# Nanobody mutations against a bacterial transporter

Target sequence, from a bacterial transporter: MSTSIRNRLPGTIEKIVSDKVVSELVVRTAAGHVTSIITTGSVDRMNLKEGDKVFAIIKATEVSIEKE

Starting nanobody, numbered sequentially along the chain: QWQLVESGGGLVQAGGSLRLSCTASGFIFSTLMMGWYRQTAGNEREWVAFISSVGGPLYADSVEGRFTISRDNAKNTVYLQMNSLKPEDTAVYYCAAIERDYERGEMKTYWGQGTPVTVSS

Computed backbone of the complex, before any changes:
């Protein structure tokens, strides 16, 4: 069973901003910066650090189109 | 001068629903992360839900599947739809507005006054 039906952007973690519960990660990609909100527990479990090479994963249904 | 005003709390029977609202003023609302916390007497505030500035929600395990956070940037308002309420959901619910300090890697949280919710068995 495949679960990988989404946009997958390689990038580097540029900033992590955290409190006890929630963390915001800013990932620099070739297409620009992508922001992710995850629990701080997840950051700790994955041992995520600024400078890490990661993939930003975005479900196709979560991408919106806006025209000028 | 900033302000966070919660509404929608009250008394409801177990299994019922309530919708909380929080209207923010004095912020650039579209840049804020918004959230809900709750507190019972003698305990620390417990996080319930967050919603990012771009609309991505995150929930505590105890409420996932029952509560829905949403925001309306045109009205500077965040909502918490609470369904299938249980007596253990009884608490004072606080709106939180969260600014990020990217240089320090920290968050600064601004709190509303709280709106009480009582779920009777």
């Amino acid at each position: 069973m495949s679960t990988s039906i989404r946009n997958r952007l390689p990038g580097t973690i540029e900033k992590i901003v955290s409190d006890k519960v929630v963390s915001e990660l800013v990932v620099r990609t070739a297409a620009g910066h992508v922001t992710s909100i995850i629990t701080t527990g997840s950051v700790d479990r994955m041992n995520l650090k600024e400078g890490d090479k990661v993939f930003a994963i975005i479900k196709a249904t979560e991408v919106s189109i806006e025209k000028e | 001068q900033w302000q966070l005003v919660e509404s929608g709390g009250g008394l409801v029977q177990a299994g019922g629903s309530l919708r909380l609202s929080c209207t923010a003023s004095g912020f650039i609302f579209s840049t804020l992360m918004m959230g809900w916390y709750r507190q019972t007497a003698g305990n620390e505030r417990e996080w319930v839900a967050f919603i990012s500035s771009v609309g991505g929600p995150l929930y505590a395990d105890s409420v996932e599947g029952r509560f829905t956070i949403s925001r309306d940037n045109a009205k500077n308002t965040v909502y918490l739809q609470m369904n299938s309420l249980k007596p253990e959901d009884t608490a004072v619910y606080y709106c939180a507005a969260i600014e990020r300090d990217y240089e320090r890697g920290e968050m600064k949280t601004y709190w509303g006054q709280g709106t009480p919710v009582t779920v009777s068995s």

Every structure and every effect on binding described here is computed rather than measured.

## G105K

What happens when the binder's Gly105, in CDR3, becomes lysine? The candidate is predicted to bind better. Glycine makes a backbone hydrogen bond with target Ser18, whereas lysine forms a salt bridge with target Glu50. Pairing opposite charges probably explains the gain, and G105K is carried forward in the parent, the best design so far.

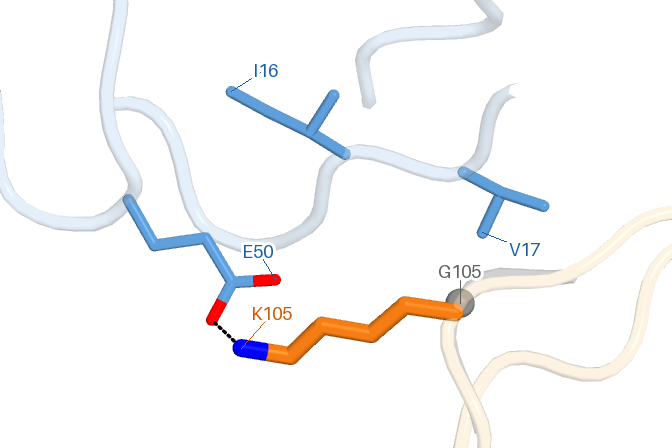
G105K near target Ile16, Val17 and Glu50, with the old side chain gray, the new one orange and target residues blue. Dashes in these pictures mark polar contacts in a single prediction; a bond that most other predictions lack is treated as absent in the text.

## G56A

Does a methyl group matter at CDR2 position 56? G56A comes out behind the parent in the prediction. Glycine grazes target Ile37, while alanine keeps no stable contact, although binder Met33 now reaches Ile37. The loop may need a backbone shape that glycine adopts more easily.

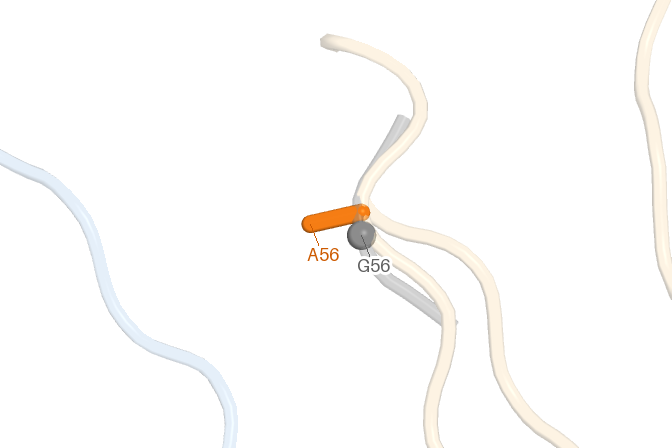
G56A, with no target residue close enough to be drawn.

## K105L

How does leucine compare with lysine at CDR3 position 105? Predicted affinity is lower with K105L, and the binder cannot be placed reliably. Leucine has no charge to offer target Glu50, so losing the salt bridge is a likely cause.

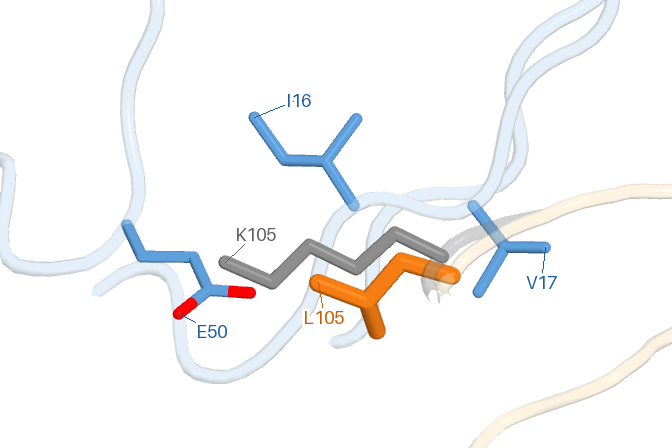
K105L near target Ile16, Val17 and Glu50.

## K105H

And histidine at the same position? K105H is predicted to bind far worse, with no dependable model of the complex. Histidine is shorter than lysine and mostly uncharged at neutral pH, presumably making it a poor partner for target Glu50.

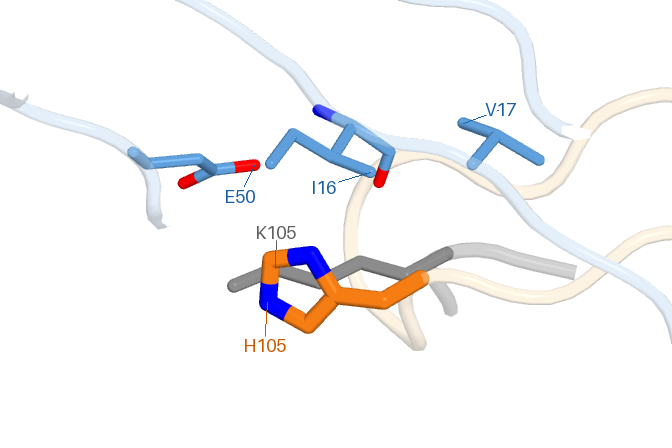
K105H near target Ile16, Val17 and Glu50.

## M107D

What does aspartate do in place of Met107 in CDR3? M107D is expected to reduce affinity greatly. Methionine lies against target Val17, Ser18, Asp19, Val22 and Ser23, while the candidate's placement is uncertain. A carboxylate would probably be costly to bury between valines, and target Asp19 may repel it.

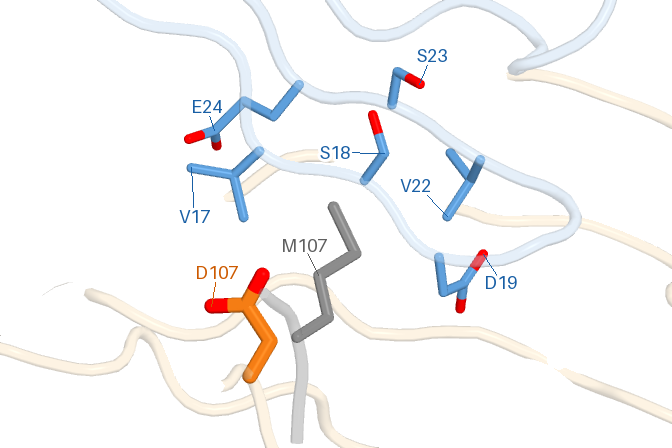
M107D laid onto the parent's pose, with target Val17, Asp19 and Val22.

## F50G

Suppose Phe50 in the binder's CDR2 becomes glycine: what follows? Predicted binding is weaker with F50G. The ring covers target Val21 and Val22, whereas glycine only brushes Ile37. Elsewhere, binder Trp47 trades target Thr39 for Val22, and binder Met33 and Val54 pick up target Glu24 and Thr35, respectively. These shifts apparently cannot replace the ring's hydrophobic packing.

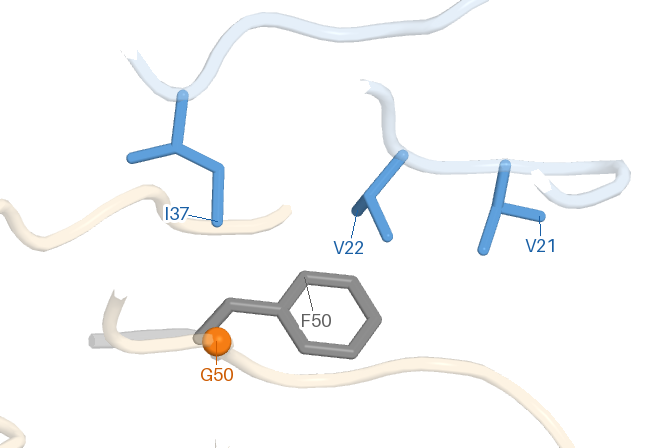
F50G near target Val21, Val22 and Ile37.

## G56E

How does glutamate fare at CDR2 position 56? G56E comes out far behind in the prediction, and its contacts cannot be assigned reliably. Glycine sits at the edge of target Ile37, where a bulky, charged side chain may crowd the interface or distort the loop.

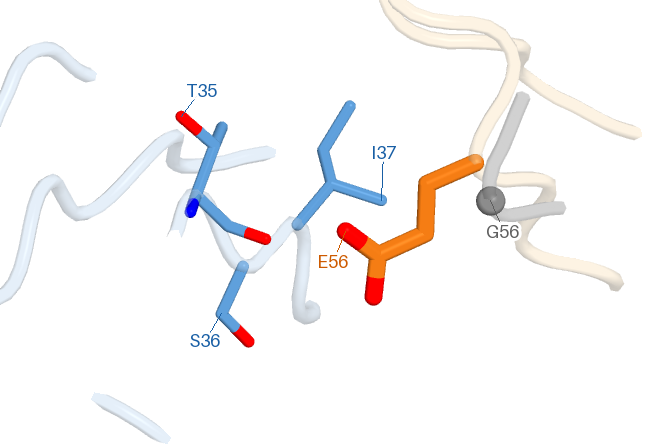
G56E near target Thr35, Ser36 and Ile37.

## F50M

What if binder Phe50 becomes methionine? F50M leaves predicted affinity about the same, and the parent keeps phenylalanine. Methionine meets target Val22 and Ile37 instead of Val21 and Val22. Binder Met33 moves from target Val22 to Glu24, while binder Trp47 gains contact with that valine. In this parent, a flexible hydrophobic chain seems able to stand in for the ring.

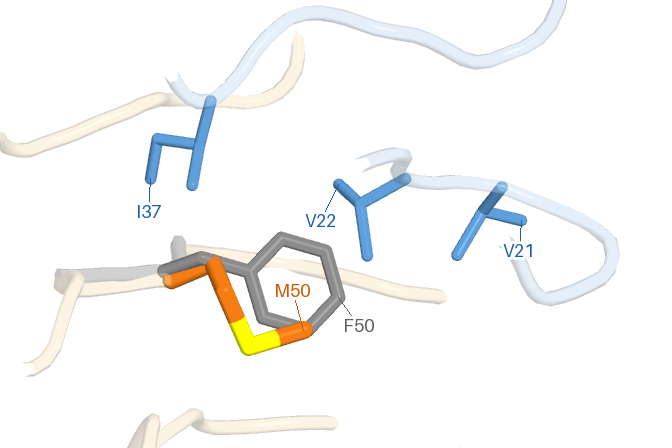
F50M near target Val21, Val22 and Ile37.

## M107P

What is the effect of proline at CDR3 position 107? Predicted binding is much weaker with M107P, and no convincing bound arrangement emerges. Proline probably cannot fill methionine's space between target Val17 and Val22, and its ring may also bend the CDR3 backbone.

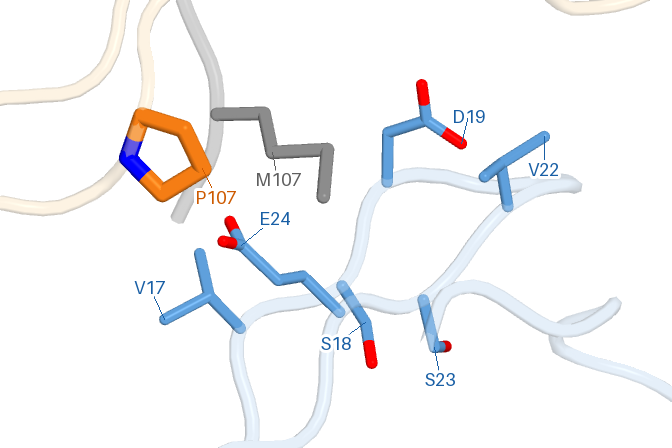
M107P near target Val17, Asp19 and Val22.

## P57T

Does it matter if Pro57 in CDR2 becomes threonine? P57T comes out ahead in the prediction. Both residues make only glancing contact with target Ile37, but nearby binder Val54 now rests against target Thr35. The benefit may be indirect, with the loop settling differently once proline's constraint is gone. The parent now carries G105K and P57T.

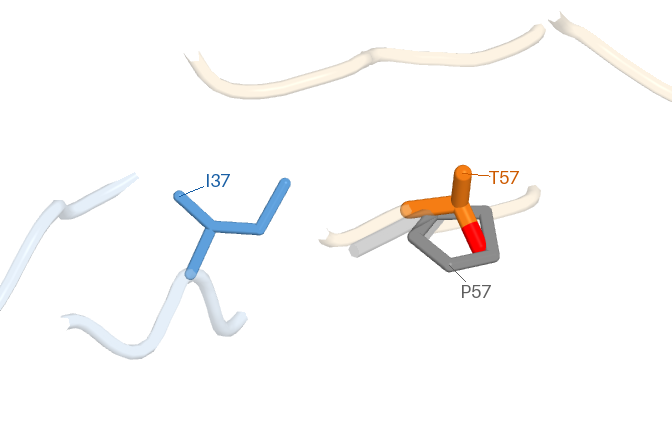
P57T near target Ile37.

## M33W

What does tryptophan do in place of Met33 in CDR1? M33W is predicted to bind far worse. Methionine contacts target Val22 in the parent, but the candidate has no trustworthy placement. The large, rigid indole may not fit a space that suits a slender chain.

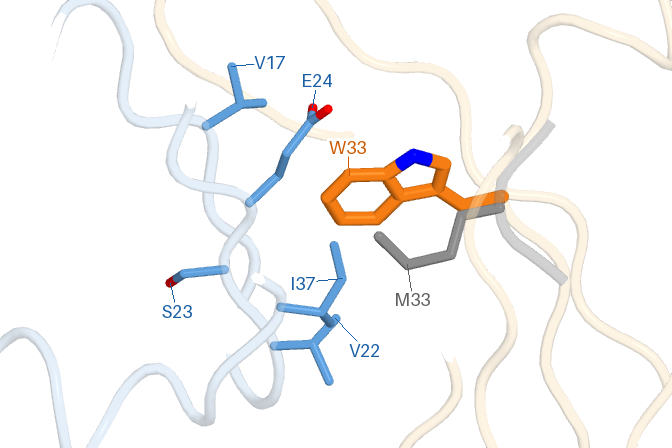
M33W near target Val22, Glu24 and Ile37.

## Y102R

How does arginine compare with Tyr102 in CDR3? Predicted affinity is much lower with Y102R, and the binding geometry is unresolved. Tyrosine lies against target Lys15 and Val17 and hydrogen-bonds to Glu24. Arginine could in principle pair with that glutamate, but it lacks the aromatic ring and may be repelled by target Lys15.

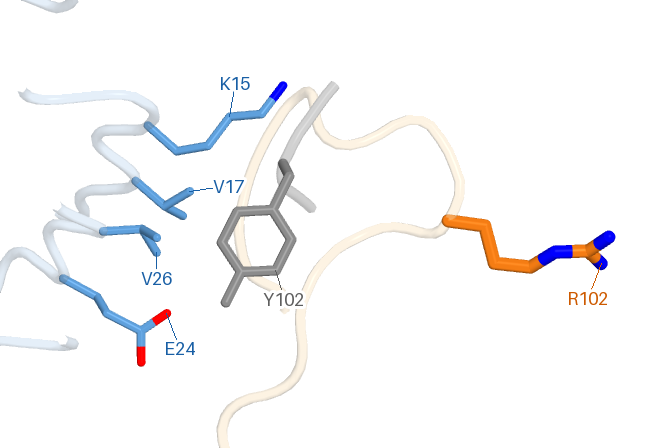
Y102R laid onto the parent's pose, with target Lys15, Val17, Glu24 and Val26.

## M107D with Thr57 present

How does M107D fare now that the parent carries P57T? It again comes out far behind in the prediction, without a reliable complex. The CDR2 mutation apparently does little to ease the cost of putting a charge near target Val17, Asp19 and Val22.

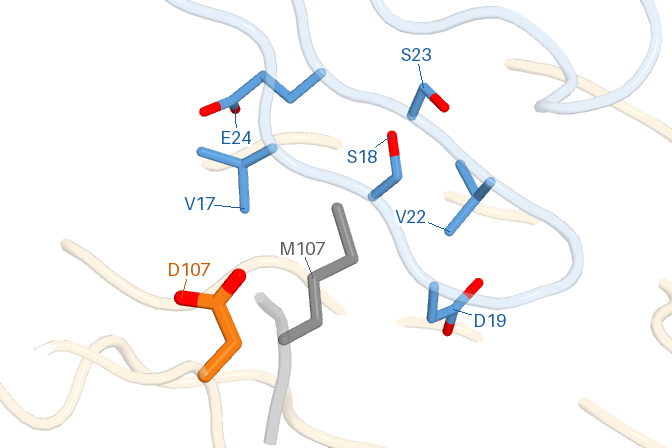
M107D laid onto the parent's pose, with target Val17, Asp19 and Val22.

## M107F

What about phenylalanine at that CDR3 position? M107F is expected to reduce affinity sharply, and its contacts are uncertain. Phenylalanine is nonpolar, so hydrophobicity alone seems insufficient. Together with aspartate and proline, it suggests that the space between target Val17 and Val22 suits methionine's length and flexibility.

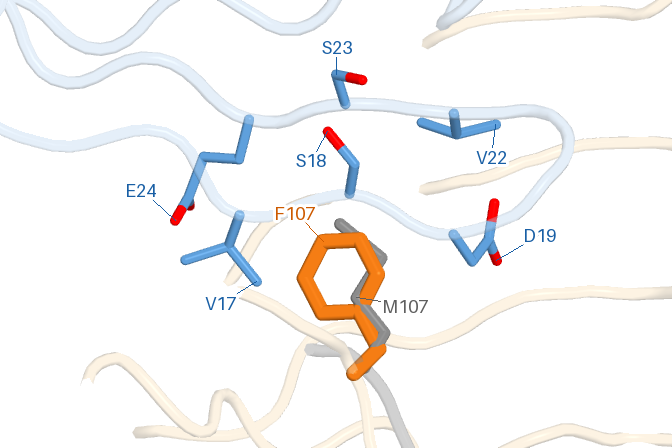
M107F near target Val17, Asp19 and Val22.

## L58I

Does the branching of Leu58 in CDR2 matter? With L58I, predicted binding is essentially unchanged. Isoleucine keeps leucine's contacts with target Ile37 and Ile38 but loses Thr39, suggesting that this last contact contributes little. The parent retains leucine.

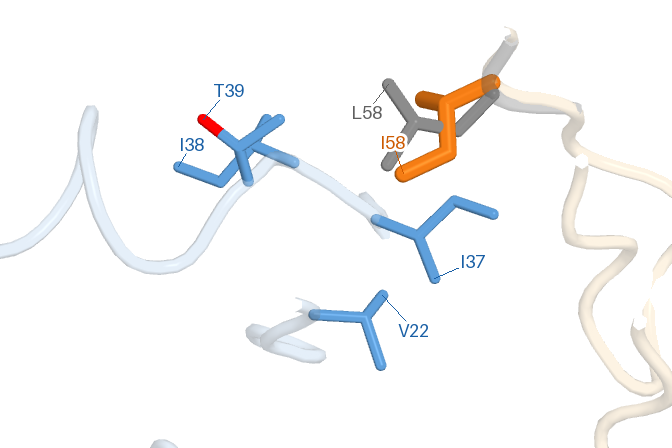
L58I near target Val22, Ile37, Ile38 and Thr39.

## R100Q

What happens when Arg100 in CDR3 becomes glutamine? R100Q comes out about level in the prediction and is not carried forward. Both residues contact target Val17 and Glu24, but a hydrogen bond replaces the salt bridge to Glu24. The charge seems to bring little net benefit here.

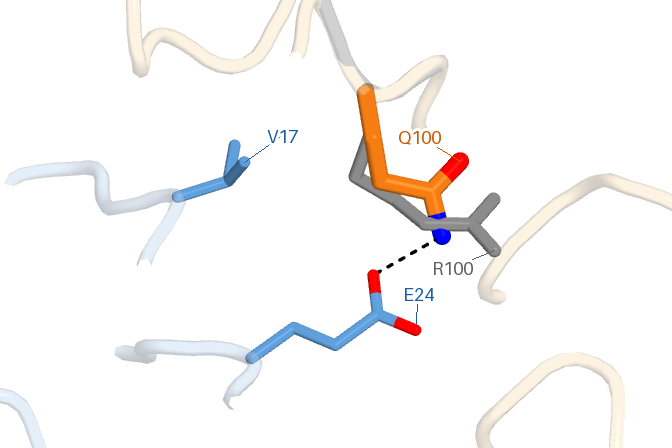
R100Q near target Val17 and Glu24.

## K105V

How does valine fare at CDR3 position 105? K105V is predicted to bind much worse, leaving the binder's position in doubt. In this parent, lysine lies along target Glu50, forms a salt bridge with it, and makes a backbone hydrogen bond to target Ser18. Valine cannot supply the charge, and its branching may also disturb the backbone.

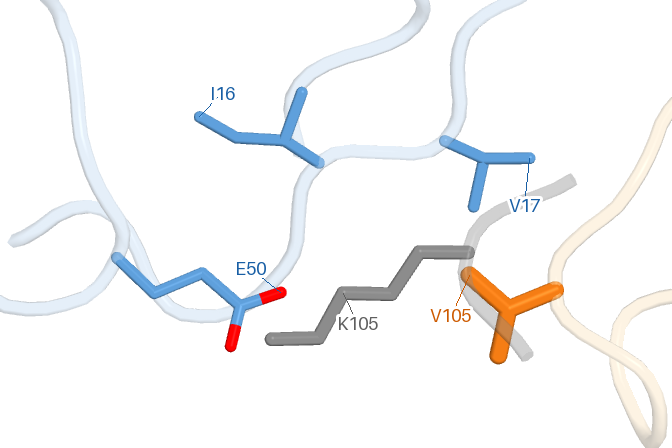
K105V near target Ile16, Val17 and Glu50.

## R100V

And valine at CDR3 position 100? Predicted affinity is higher with R100V. Valine keeps the contact with target Val17 and gives up the salt bridge to Glu24. Meanwhile, binder Met33 reaches target Glu24 and binder Tyr102 reaches target Val26. A compact hydrophobic residue may let its neighbours fit more closely. R100V joins G105K and P57T in the parent.

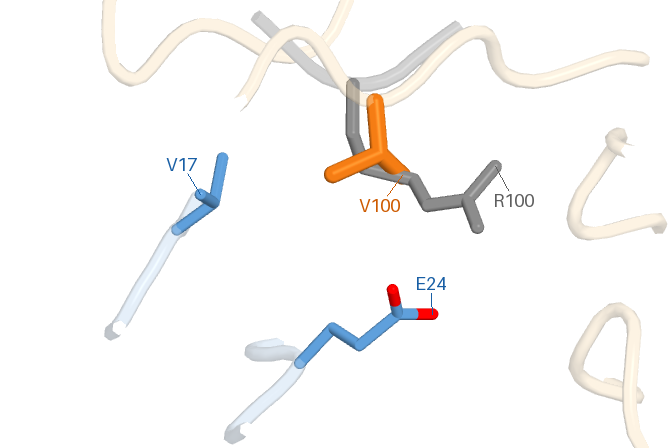
R100V near target Val17 and Glu24.

## F50M with Thr57 and Val100 present

What does the CDR2 mutation F50M do in this parent? Predicted binding is far weaker, so phenylalanine stays. Methionine again keeps target Val22 and trades Val21 for Ile37, so these contacts do not explain why a previously neutral mutation is now costly. P57T and R100V have both arrived since that comparison, and neither can be singled out.

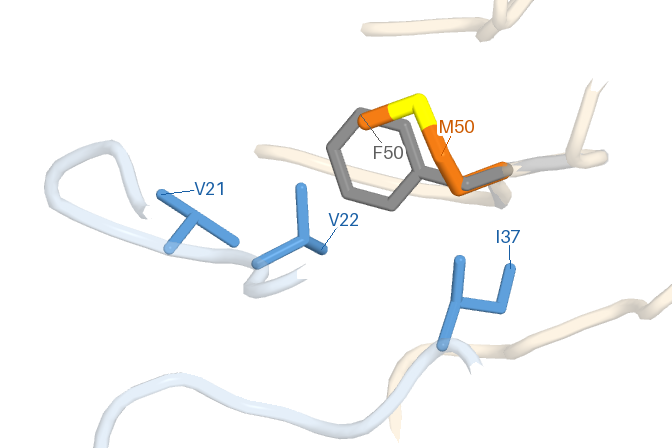
F50M near target Val21, Val22 and Ile37.

## G105K, P57T and R100V together

The best design carries these three mutations. It is predicted to bind far better than the starting nanobody, with moderate confidence in the modelled interface.

Its sequence: QWQLVESGGGLVQAGGSLRLSCTASGFIFSTLMMGWYRQTAGNEREWVAFISSVGGTLYADSVEGRFTISRDNAKNTVYLQMNSLKPEDTAVYYCAAIEVDYERKEMKTYWGQGTPVTVSS

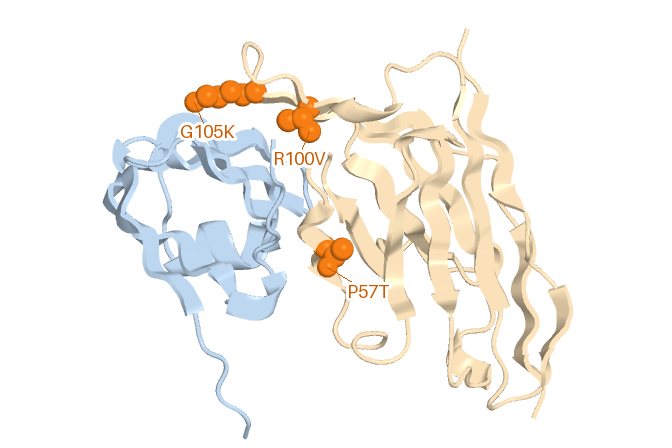
The whole final complex, with the target pale blue, the binder pale orange and the side chains changed by G105K, P57T and R100V as orange spheres.

So what does this target want from a binder? The predictions favor hydrophobic cover for target Val17, Val21, Val22 and Ile37. On the binder, that means flexible methionines at 33 and 107, phenylalanine as the dependable choice at 50, and leucine or isoleucine at 58. Framework Trp47 also touches this surface, though no candidate tests it.

In CDR3, they favor Tyr102, which combines ring packing with a hydrogen bond to target Glu24, and Lys105, which reaches target Glu50. Salt bridges appear unequal in value: every replacement tried for Lys105 lowers predicted affinity, yet at position 100 a small hydrophobic valine is preferred to a salt-bridging arginine. In CDR2, glycine at 56 and threonine at 57 are favored, probably for the loop shape they allow.

The predictions disfavor alanine or glutamate at binder position 56, tryptophan at 33, arginine at 102, glycine at 50, and aspartate, proline or phenylalanine at 107. They also caution against methionine at 50, which is neutral in one parent and very costly in another.